# Fitting a nanobody to a CBS domain-containing protein

How can one binding surface suit positive charge, negative charge and hydrocarbon at once? That is the problem posed by this site on a CBS domain-containing protein from Salipaludibacillus, where lysines, acidic residues and greasy side chains are spread over helices and loops. The binder is a nanobody, with binding loops CDR1, CDR2 and CDR3. All structures and outcomes here come from computer models, and none from experiment.

Target sequence: MLKVRDVFTTITNDFPTVAPSADFEEIFTSFQNMNPLFRSIFVIDIDCRLKGTIPVSKMIKGFSLKKGIRTRHSYSVKSLFQLTSSHMTAEDLMVKCPIIYQDDSLEEALQFMVENNVDELPVLDENKRIAGHLNIFELLQNFD

Starting nanobody: EVQLVESGGGLVQAGGSLRLSCVASGITFSDDIMAWYRQPPGNERDWVATITKRGVYYADSVKGRFTVSRDNAKNTLYLQMNSLEPEDTATYYCWDFFTLIWGQGTLVTVSS

In silico complex, binder last:
């Protein structure tokens, strides 16, 4: 039966990454240049280990403040946001995410996506280093 | 719904100490980024401190006198304020980075 390793290379290997030390401007630039097939940036250390992810959905209000777009909850908070964000890095902004291993089954990958309400997963090798990215379309194309 | 409720403000003599609390609901507290701000009478809000999973960052004006901590089991953020000065008089607000929600504020008055 097919494993995750057999299917995750059907989409570009150039998934978006930042170092844990990346500052807010670097992260924002990465989101602006991101291939729209991805919904998160992977935080990966120098040893290619996944530290976490930064989802666009978690940052959308911060992006609106960066652009100066007022919302109902934001009075004069642009300068306050800048003061808070000037000390933060990707390591502060990232969240834990579900992961799969390249030797896991496609069924296990689908189960993880359902359980975690996600349509993409980081793929790790046995040494817990990033091996790739699996999206729901790669999975569906090969599940049958 | 997301809610932040500050408490612990009051009147204190210069040189004294006070501990503020901010109880959070409707957020996942352990990985959150939160901050304390303060608004002196007649002035704009000033940043005081930010807590992340890596640690706490402080404004220069409070470094060494103020300490931020949190209790993830109680969803509560704390601000321990020591060696208070009249310049610390302000309404203190907690703030959540990801939701951009403010608490209602708690007034601290430091008398000379």
């Amino acid at each position: 039966m097919l494993k995750v390793r057999d299917v995750f290379t059907t989409i570009t290997n150039d998934f978006p990454t930042v170092a844990p030390s990346a500052d807010f401007e670097e992260i924002f630039t990465s989101f602006q240049n991101m291939n729209p097939l991805f919904r998160s940036i992977f935080v990966i250390d120098i040893d290619c280990r996944l530290k976490g992810t930064i989802p666009v959905s978690k940052m959308i209000k911060g992006f609106s403040l960066k652009k100066g777009i007022r919302t109902r909850h934001s009075y004069s908070v642009k300068s306050l946001f800048q003061l808070t964000s000037s000390h933060m890095t990707a390591e502060d902004l990232m969240v834990k995410c579900p992961i799969i291993y390249q030797d896991d089954s496609l069924e296990e990958a689908l189960q993880f996506m359902v359980e975690n309400n996600v349509d993409e997963l980081p793929v790790l090798d046995e040494n817990k280093r990033i091996a790739g990215h699996l999206n729901i379309f790669e999975l569906l194309q090969n599940f049958d | 719904e997301v809610q932040l409720v500050e408490s612990g403000g009051g009147l204190v003599q210069a040189g004294g100490s006070l501990r503020l609390s901010c109880v959070a609901s409707g957020i996942t507290f352990s990985d959150d980024i939160m901050a304390w701000y303060r608004q002196p009478p007649g002035n704009e809000r000033d940043w005081v401190a930010t807590i992340t999973k890596r640690g706490v960052y402080y404004a220069d004006s409070v470094k060494g006198r103020f300490t931020v901590s949190r209790d993830n089991a109680k969803n509560t953020l704390y601000l321990q304020m020591n060696s208070l000065e009249p310049e610390d008089t302000a309404t203190y607000y907690c703030w959540d980075f990801f939701t951009l929600i403010w608490g209602q504020g708690t007034l601290v008055t430091v008398s000379s």

Residues are numbered sequentially along each chain, without an antibody numbering scheme. Each variant is built on the current lead, the best design so far, and compared with it.

## 1. Position 98

In CDR3, Phe98 rests against the target's Lys58. What follows from mutating Phe98 to Asp?

Predicted affinity rises, and this variant becomes the current lead. The backbone of Asp98 hydrogen-bonds to the target's Lys61, while the binder's Phe97 shifts from Met88 toward Lys58 and Gly62. An acid probably suits this lysine-rich helix better than a ring does.

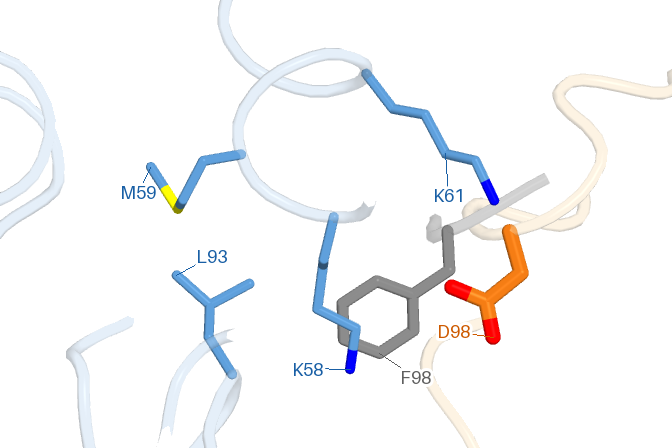
Phe98 to Asp near Lys58 and Lys61, with the old side chain gray, the new one orange and target residues blue. These views use one predicted model apiece and draw its polar contacts as dashes; the discussion ignores those that don't recur across predictions.

## 2. Positions 54 and 56

CDR2's Arg54 hydrogen-bonds to the target's Thr89 and forms salt bridges with Glu91 and Asp92; Val56 has no lasting contact. What do Arg54 to Val and Val56 to Glu do together?

Predicted affinity holds about level, so neither is kept. Val54 still lies against both acids, and Glu56 stays clear of the target. Exposed salt bridges may be worth little here, since water competes for the charges.

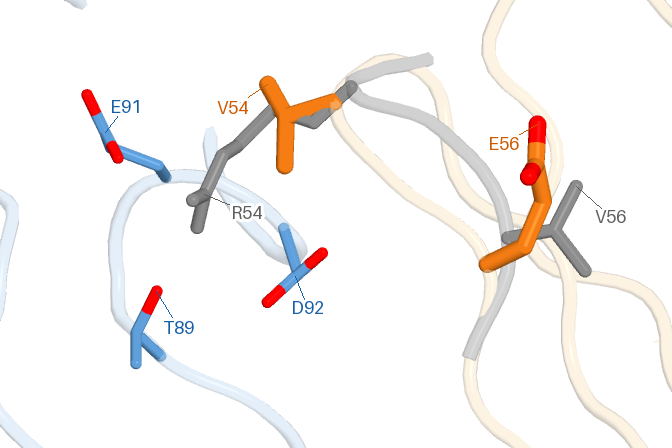
Arg54 to Val and Val56 to Glu, with target residues Thr89, Glu91 and Asp92.

## 3. Position 52

The binder's Thr52 touches the target's Met88 and hydrogen-bonds to Asp92. How does Thr52 to Tyr fare?

Predicted affinity falls, and the current lead stands. No reliable binding arrangement emerges. Tyrosine keeps a hydroxyl but holds it much farther out, on a ring that may be too bulky here.

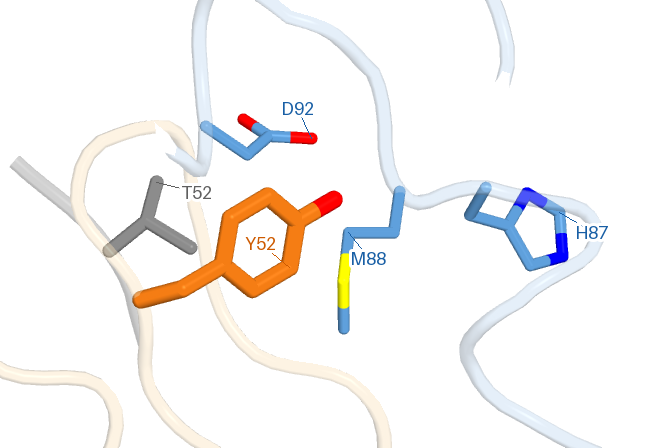
Thr52 to Tyr, with target residues His87, Met88 and Asp92.

## 4. Positions 32, 54 and 97

Suppose the binder takes Asp32 to Glu, Arg54 to Met and Phe97 to Asn. Asp32 has no regular partner, Arg54 pairs with the target's acids, and Phe97 contacts Lys58, Gly62, Leu65 and Phe81. What is the net effect?

Predicted affinity hardly moves, and the mutations are dropped. Glu32 stays unengaged, Met54 lies against Glu91 and Asp92, and Asn97 only grazes the target. The nanobody shifts, and new hydrogen bonds to Gly68, Leu83 and His87 may offset the lost packing.

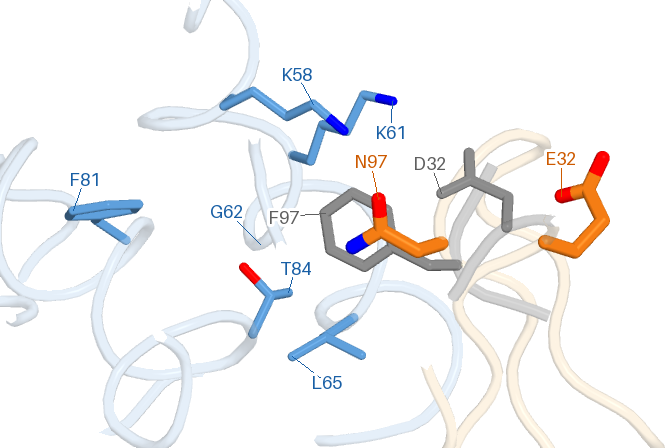
Phe97 to Asn and Asp32 to Glu, with target residues including Lys58, Leu65 and Phe81.

## 5. Positions 53 and 54

The binder's Lys53 hydrogen-bonds to the backbone of the target's Met94, and Arg54 engages Thr89, Glu91 and Asp92. Where does Lys53 to Arg with Arg54 to Val lead?

Predicted affinity rises, and both mutations carry forward. Arg53 hydrogen-bonds to the backbone of Glu91 and leans on Asp92 and Met94, while Val54 touches both acids. Arginine's broad, flat tip may explain the gain, since Val54 brought none in variant 2, but neither mutation is tested alone.

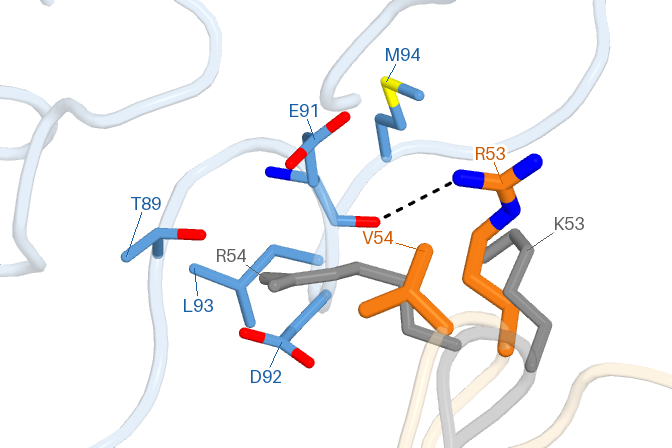
Lys53 to Arg and Arg54 to Val, with target residues including Glu91, Asp92 and Met94.

## 6. Positions 53, 57 and 98

Besides Arg53 at the acidic patch, the current lead has Tyr57 touching the target's His87 and hydrogen-bonding to Asp92, and Asp98 now salt-bridged to Lys58. What comes of Arg53 to Pro, Tyr57 to Met and Asp98 to Ala?

Predicted affinity falls sharply, and all are discarded. The model cannot place the binder with confidence. Losing complementary charge in both loops is a plausible cause, though the effects cannot be separated.

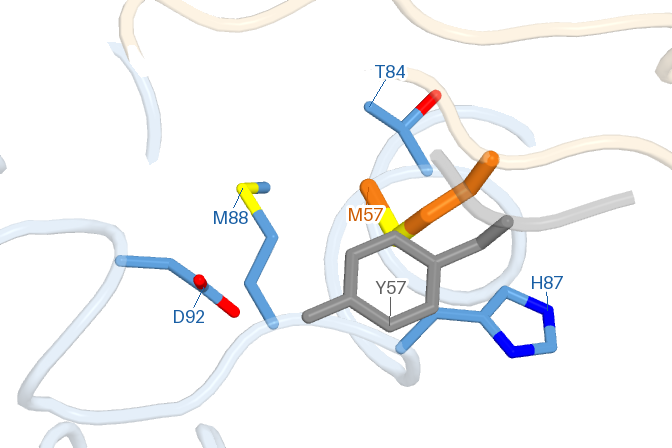
Tyr57 to Met, with target residues including His87, Met88 and Asp92.

## 7. Positions 50, 54 and 97

The binder's Thr50 touches Thr84, Val54 touches the acids, and Phe97 spans Lys58, Lys61, Gly62, Leu65 and Phe81 on the target. How do Thr50 to Asn, Val54 to Lys and Phe97 to Glu play out?

There is a steep fall in predicted affinity, so none is retained. The complex has no dependable geometry. Burying glutamate against Leu65 and Phe81 could be costly despite the nearby lysines, but the other mutations may contribute.

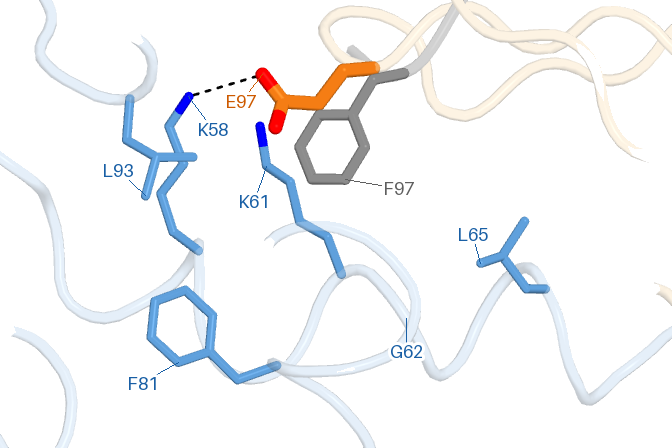
Phe97 to Glu, with target residues including Lys61, Leu65 and Phe81.

## 8. Position 101

Ile101 in CDR3 only brushes the target's His73. Does Ile101 to His make a difference?

Predicted affinity is essentially unchanged, and isoleucine stays. His101 does settle against His73, but this contact seems too peripheral to matter much.

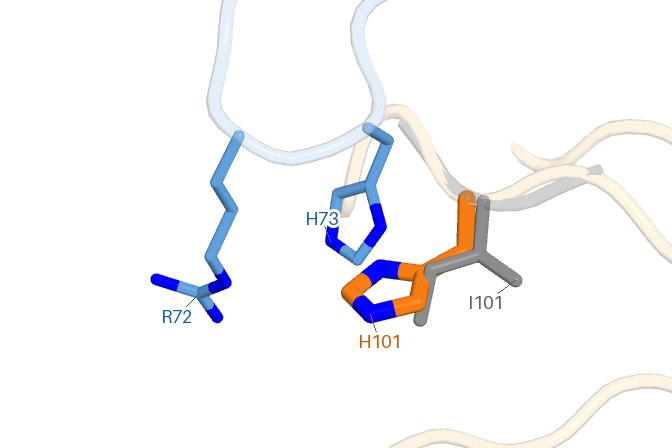
Ile101 to His, with target residues Arg72 and His73.

## 9. Positions 57 and 100

The binder's Tyr57 contacts the target's His87 and Asp92, and Leu100 sits against Leu65. What happens with Tyr57 to Ser and Leu100 to Val?

Predicted affinity falls a long way, leaving the current lead in place. Ser57 has no persistent contact, Val100 merely skims His73, and the binder's Arg53 and Val54 stop resting on Asp92. The smaller side chains probably loosen the fit, in unknown proportions.

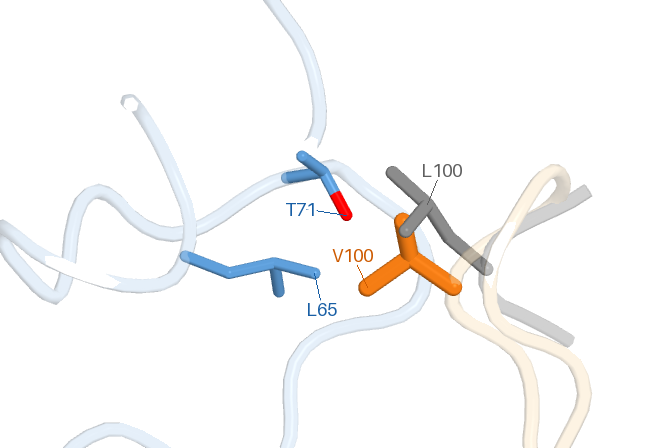
Leu100 to Val, with target residues Leu65 and Thr71.

## 10. Positions 53 and 100

Arg53 holds the target's Glu91, Asp92 and Met94, while Leu100 meets Leu65. What should we expect from Arg53 to Gly with Leu100 to His?

The pair brings a large fall in predicted affinity and is set aside. Gly53 loses hold of the target, His100 lies against Lys61, and the binder's Trp95 and Phe97 leave Leu65. Both loops give up contacts, so either could be responsible.

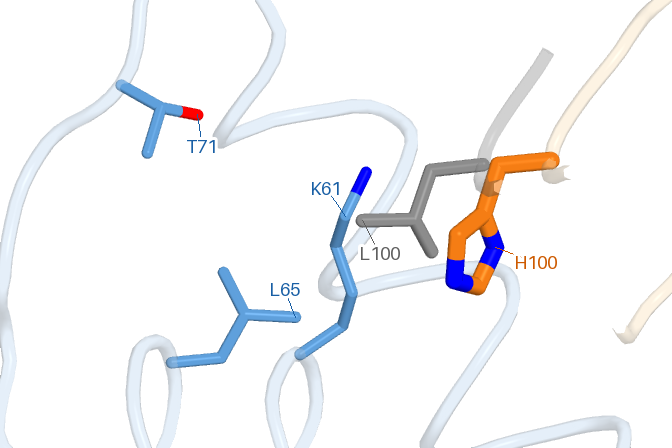
Leu100 to His, with target residues Lys61, Leu65 and Thr71.

## 11. Positions 33 and 53

CDR1's Ile33 nestles against the target's Met88 and Leu93, and Arg53 bonds to the Glu91 backbone. How does the binder respond to Ile33 to His and Arg53 to Lys?

Predicted affinity falls heavily, and neither mutation is adopted. No trustworthy complex results. Earlier leads accommodated Lys53, so suspicion rests more on a polar histidine facing greasy residues, though this is unproven.

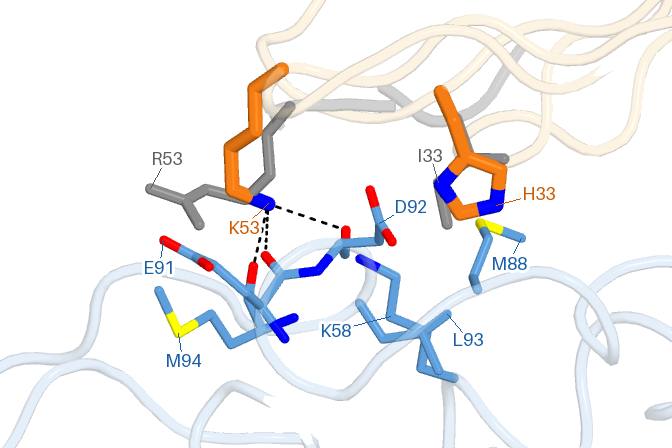
Arg53 to Lys and Ile33 to His, with target residues including Met88, Glu91 and Leu93.

## 12. Position 57

The binder's Tyr57 lies against the target's His87 and Asp92, hydrogen-bonding to the latter. What does Tyr57 to Asp do on its own?

Predicted affinity falls markedly, so tyrosine remains. Asp57 hydrogen-bonds to His87, but the ring's packing is gone and the binder's Val54 parts from Asp92. One hydrogen bond apparently cannot replace that surface, and the new acid may also repel Asp92.

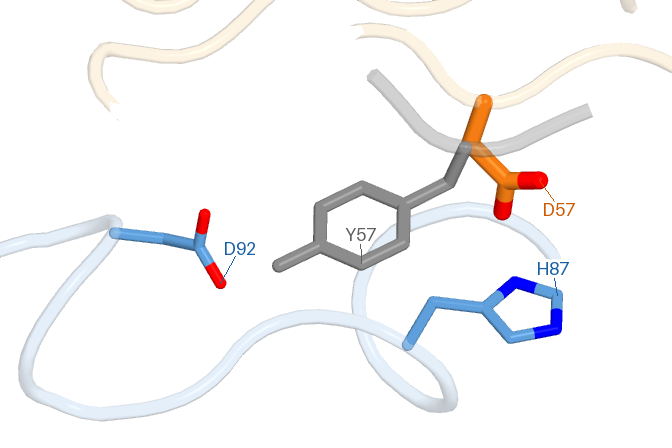
Tyr57 to Asp, with target residues His87 and Asp92.

## 13. Positions 53 and 57

Arg53 and Tyr57 both touch the target's Asp92, and hydrogen-bond to the Glu91 backbone and Asp92 respectively. What results from Arg53 to Ser with Tyr57 to Phe?

Down goes predicted affinity, by a wide margin, and the current lead is unchanged. The binder's placement is uncertain. Phenylalanine keeps the ring, making the loss of arginine the likelier cause, although the missing tyrosine hydroxyl could matter too.

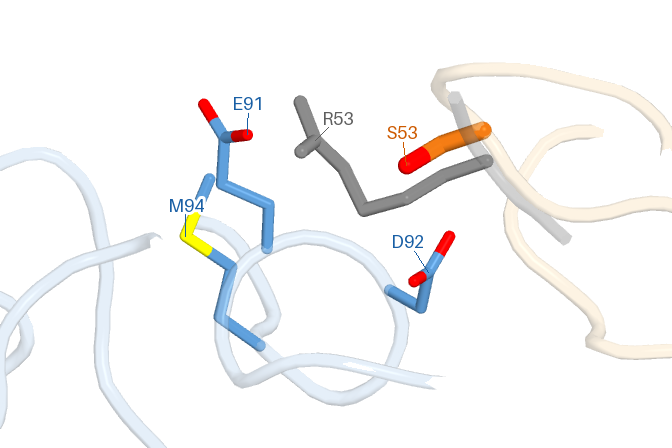
Arg53 to Ser, with target residues Glu91, Asp92 and Met94.

## 14. Positions 55, 57 and 100

The binder's Gly55 has no stable contact, Tyr57 meets the target's His87 and Asp92, and Leu100 touches Leu65. How do Gly55 to Arg, Tyr57 to Phe and Leu100 to Asp combine?

Predicted affinity rises, making this the current lead. Arg55 forms salt bridges with Glu91 and Asp92, Phe57 fits against His87, Met88 and Asp92, and Asp100 hydrogen-bonds to Thr71 and Ser74. Any of these could supply the gain. The tyrosine hydroxyl appears dispensable, at least in this company.

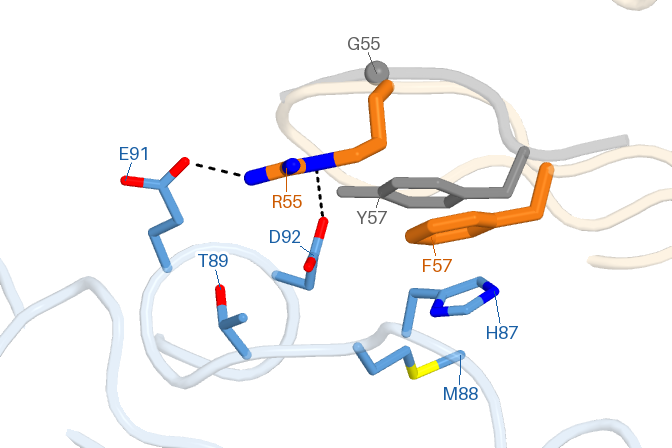
Tyr57 to Phe and Gly55 to Arg, with target residues including His87, Glu91 and Asp92.

## 15. Positions 33 and 101

Ile33 contacts the target's Met88 and Leu93, while Ile101 just reaches His73. What is the effect of Ile33 to Pro and Ile101 to Phe?

Predicted affinity stays much the same, and neither is kept. Pro33 retains Met88 but not Leu93, and Phe101 lies against Arg72 and His73. Small gains and losses may cancel.

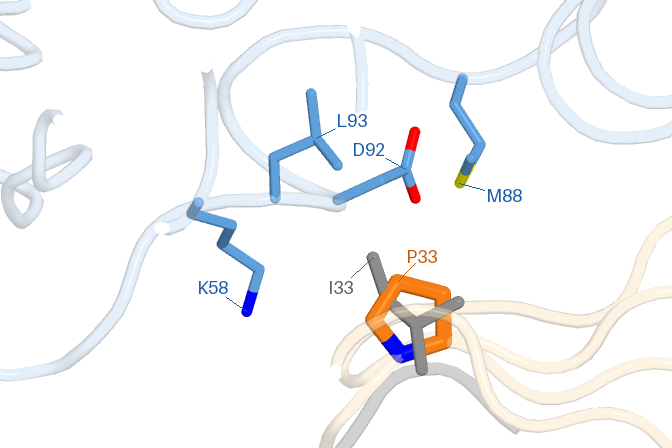
Ile33 to Pro, with target residues including Met88 and Leu93.

## What the target asks of a binder

The best design is variant 14, carrying Lys53 to Arg, Arg54 to Val, Gly55 to Arg, Tyr57 to Phe, Phe98 to Asp and Leu100 to Asp. Its predicted affinity is far above the starting nanobody's, with moderate confidence in the modelled interface.

Final nanobody: EVQLVESGGGLVQAGGSLRLSCVASGITFSDDIMAWYRQPPGNERDWVATITRVRVFYADSVKGRFTVSRDNAKNTLYLQMNSLEPEDTATYYCWDFDTDIWGQGTLVTVSS

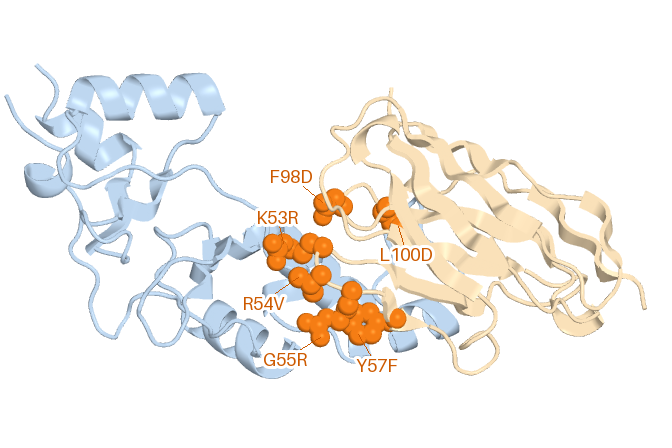
The final complex, with the target pale blue, the binder pale orange and side chains that differ from the start as orange spheres.

The predictions favor matching each patch separately. Facing the target's Glu91 and Asp92, they favor arginine at binder position 53, a small threonine at 52 and an aromatic ring at 57. Arg55 belongs to the best combination, whereas position 54 needs no charge. In CDR3, they favor an acid at 98 for the target's Lys58, and the best design adds Asp100 beside Thr71 and Ser74.

Nonpolar contacts complete the interface: the binder's Ile33 meets Met88 and Leu93, Trp95 and Phe97 meet Leu65, and framework aromatics cover Leu80 and Leu83. Position 101 seems permissive.

The clearest things to avoid are a bulky ring at 52 and an acid at 57. On evidence from combined mutations only, the predictions also discourage shrinking Arg53, placing histidine at 33 or putting glutamate at 97.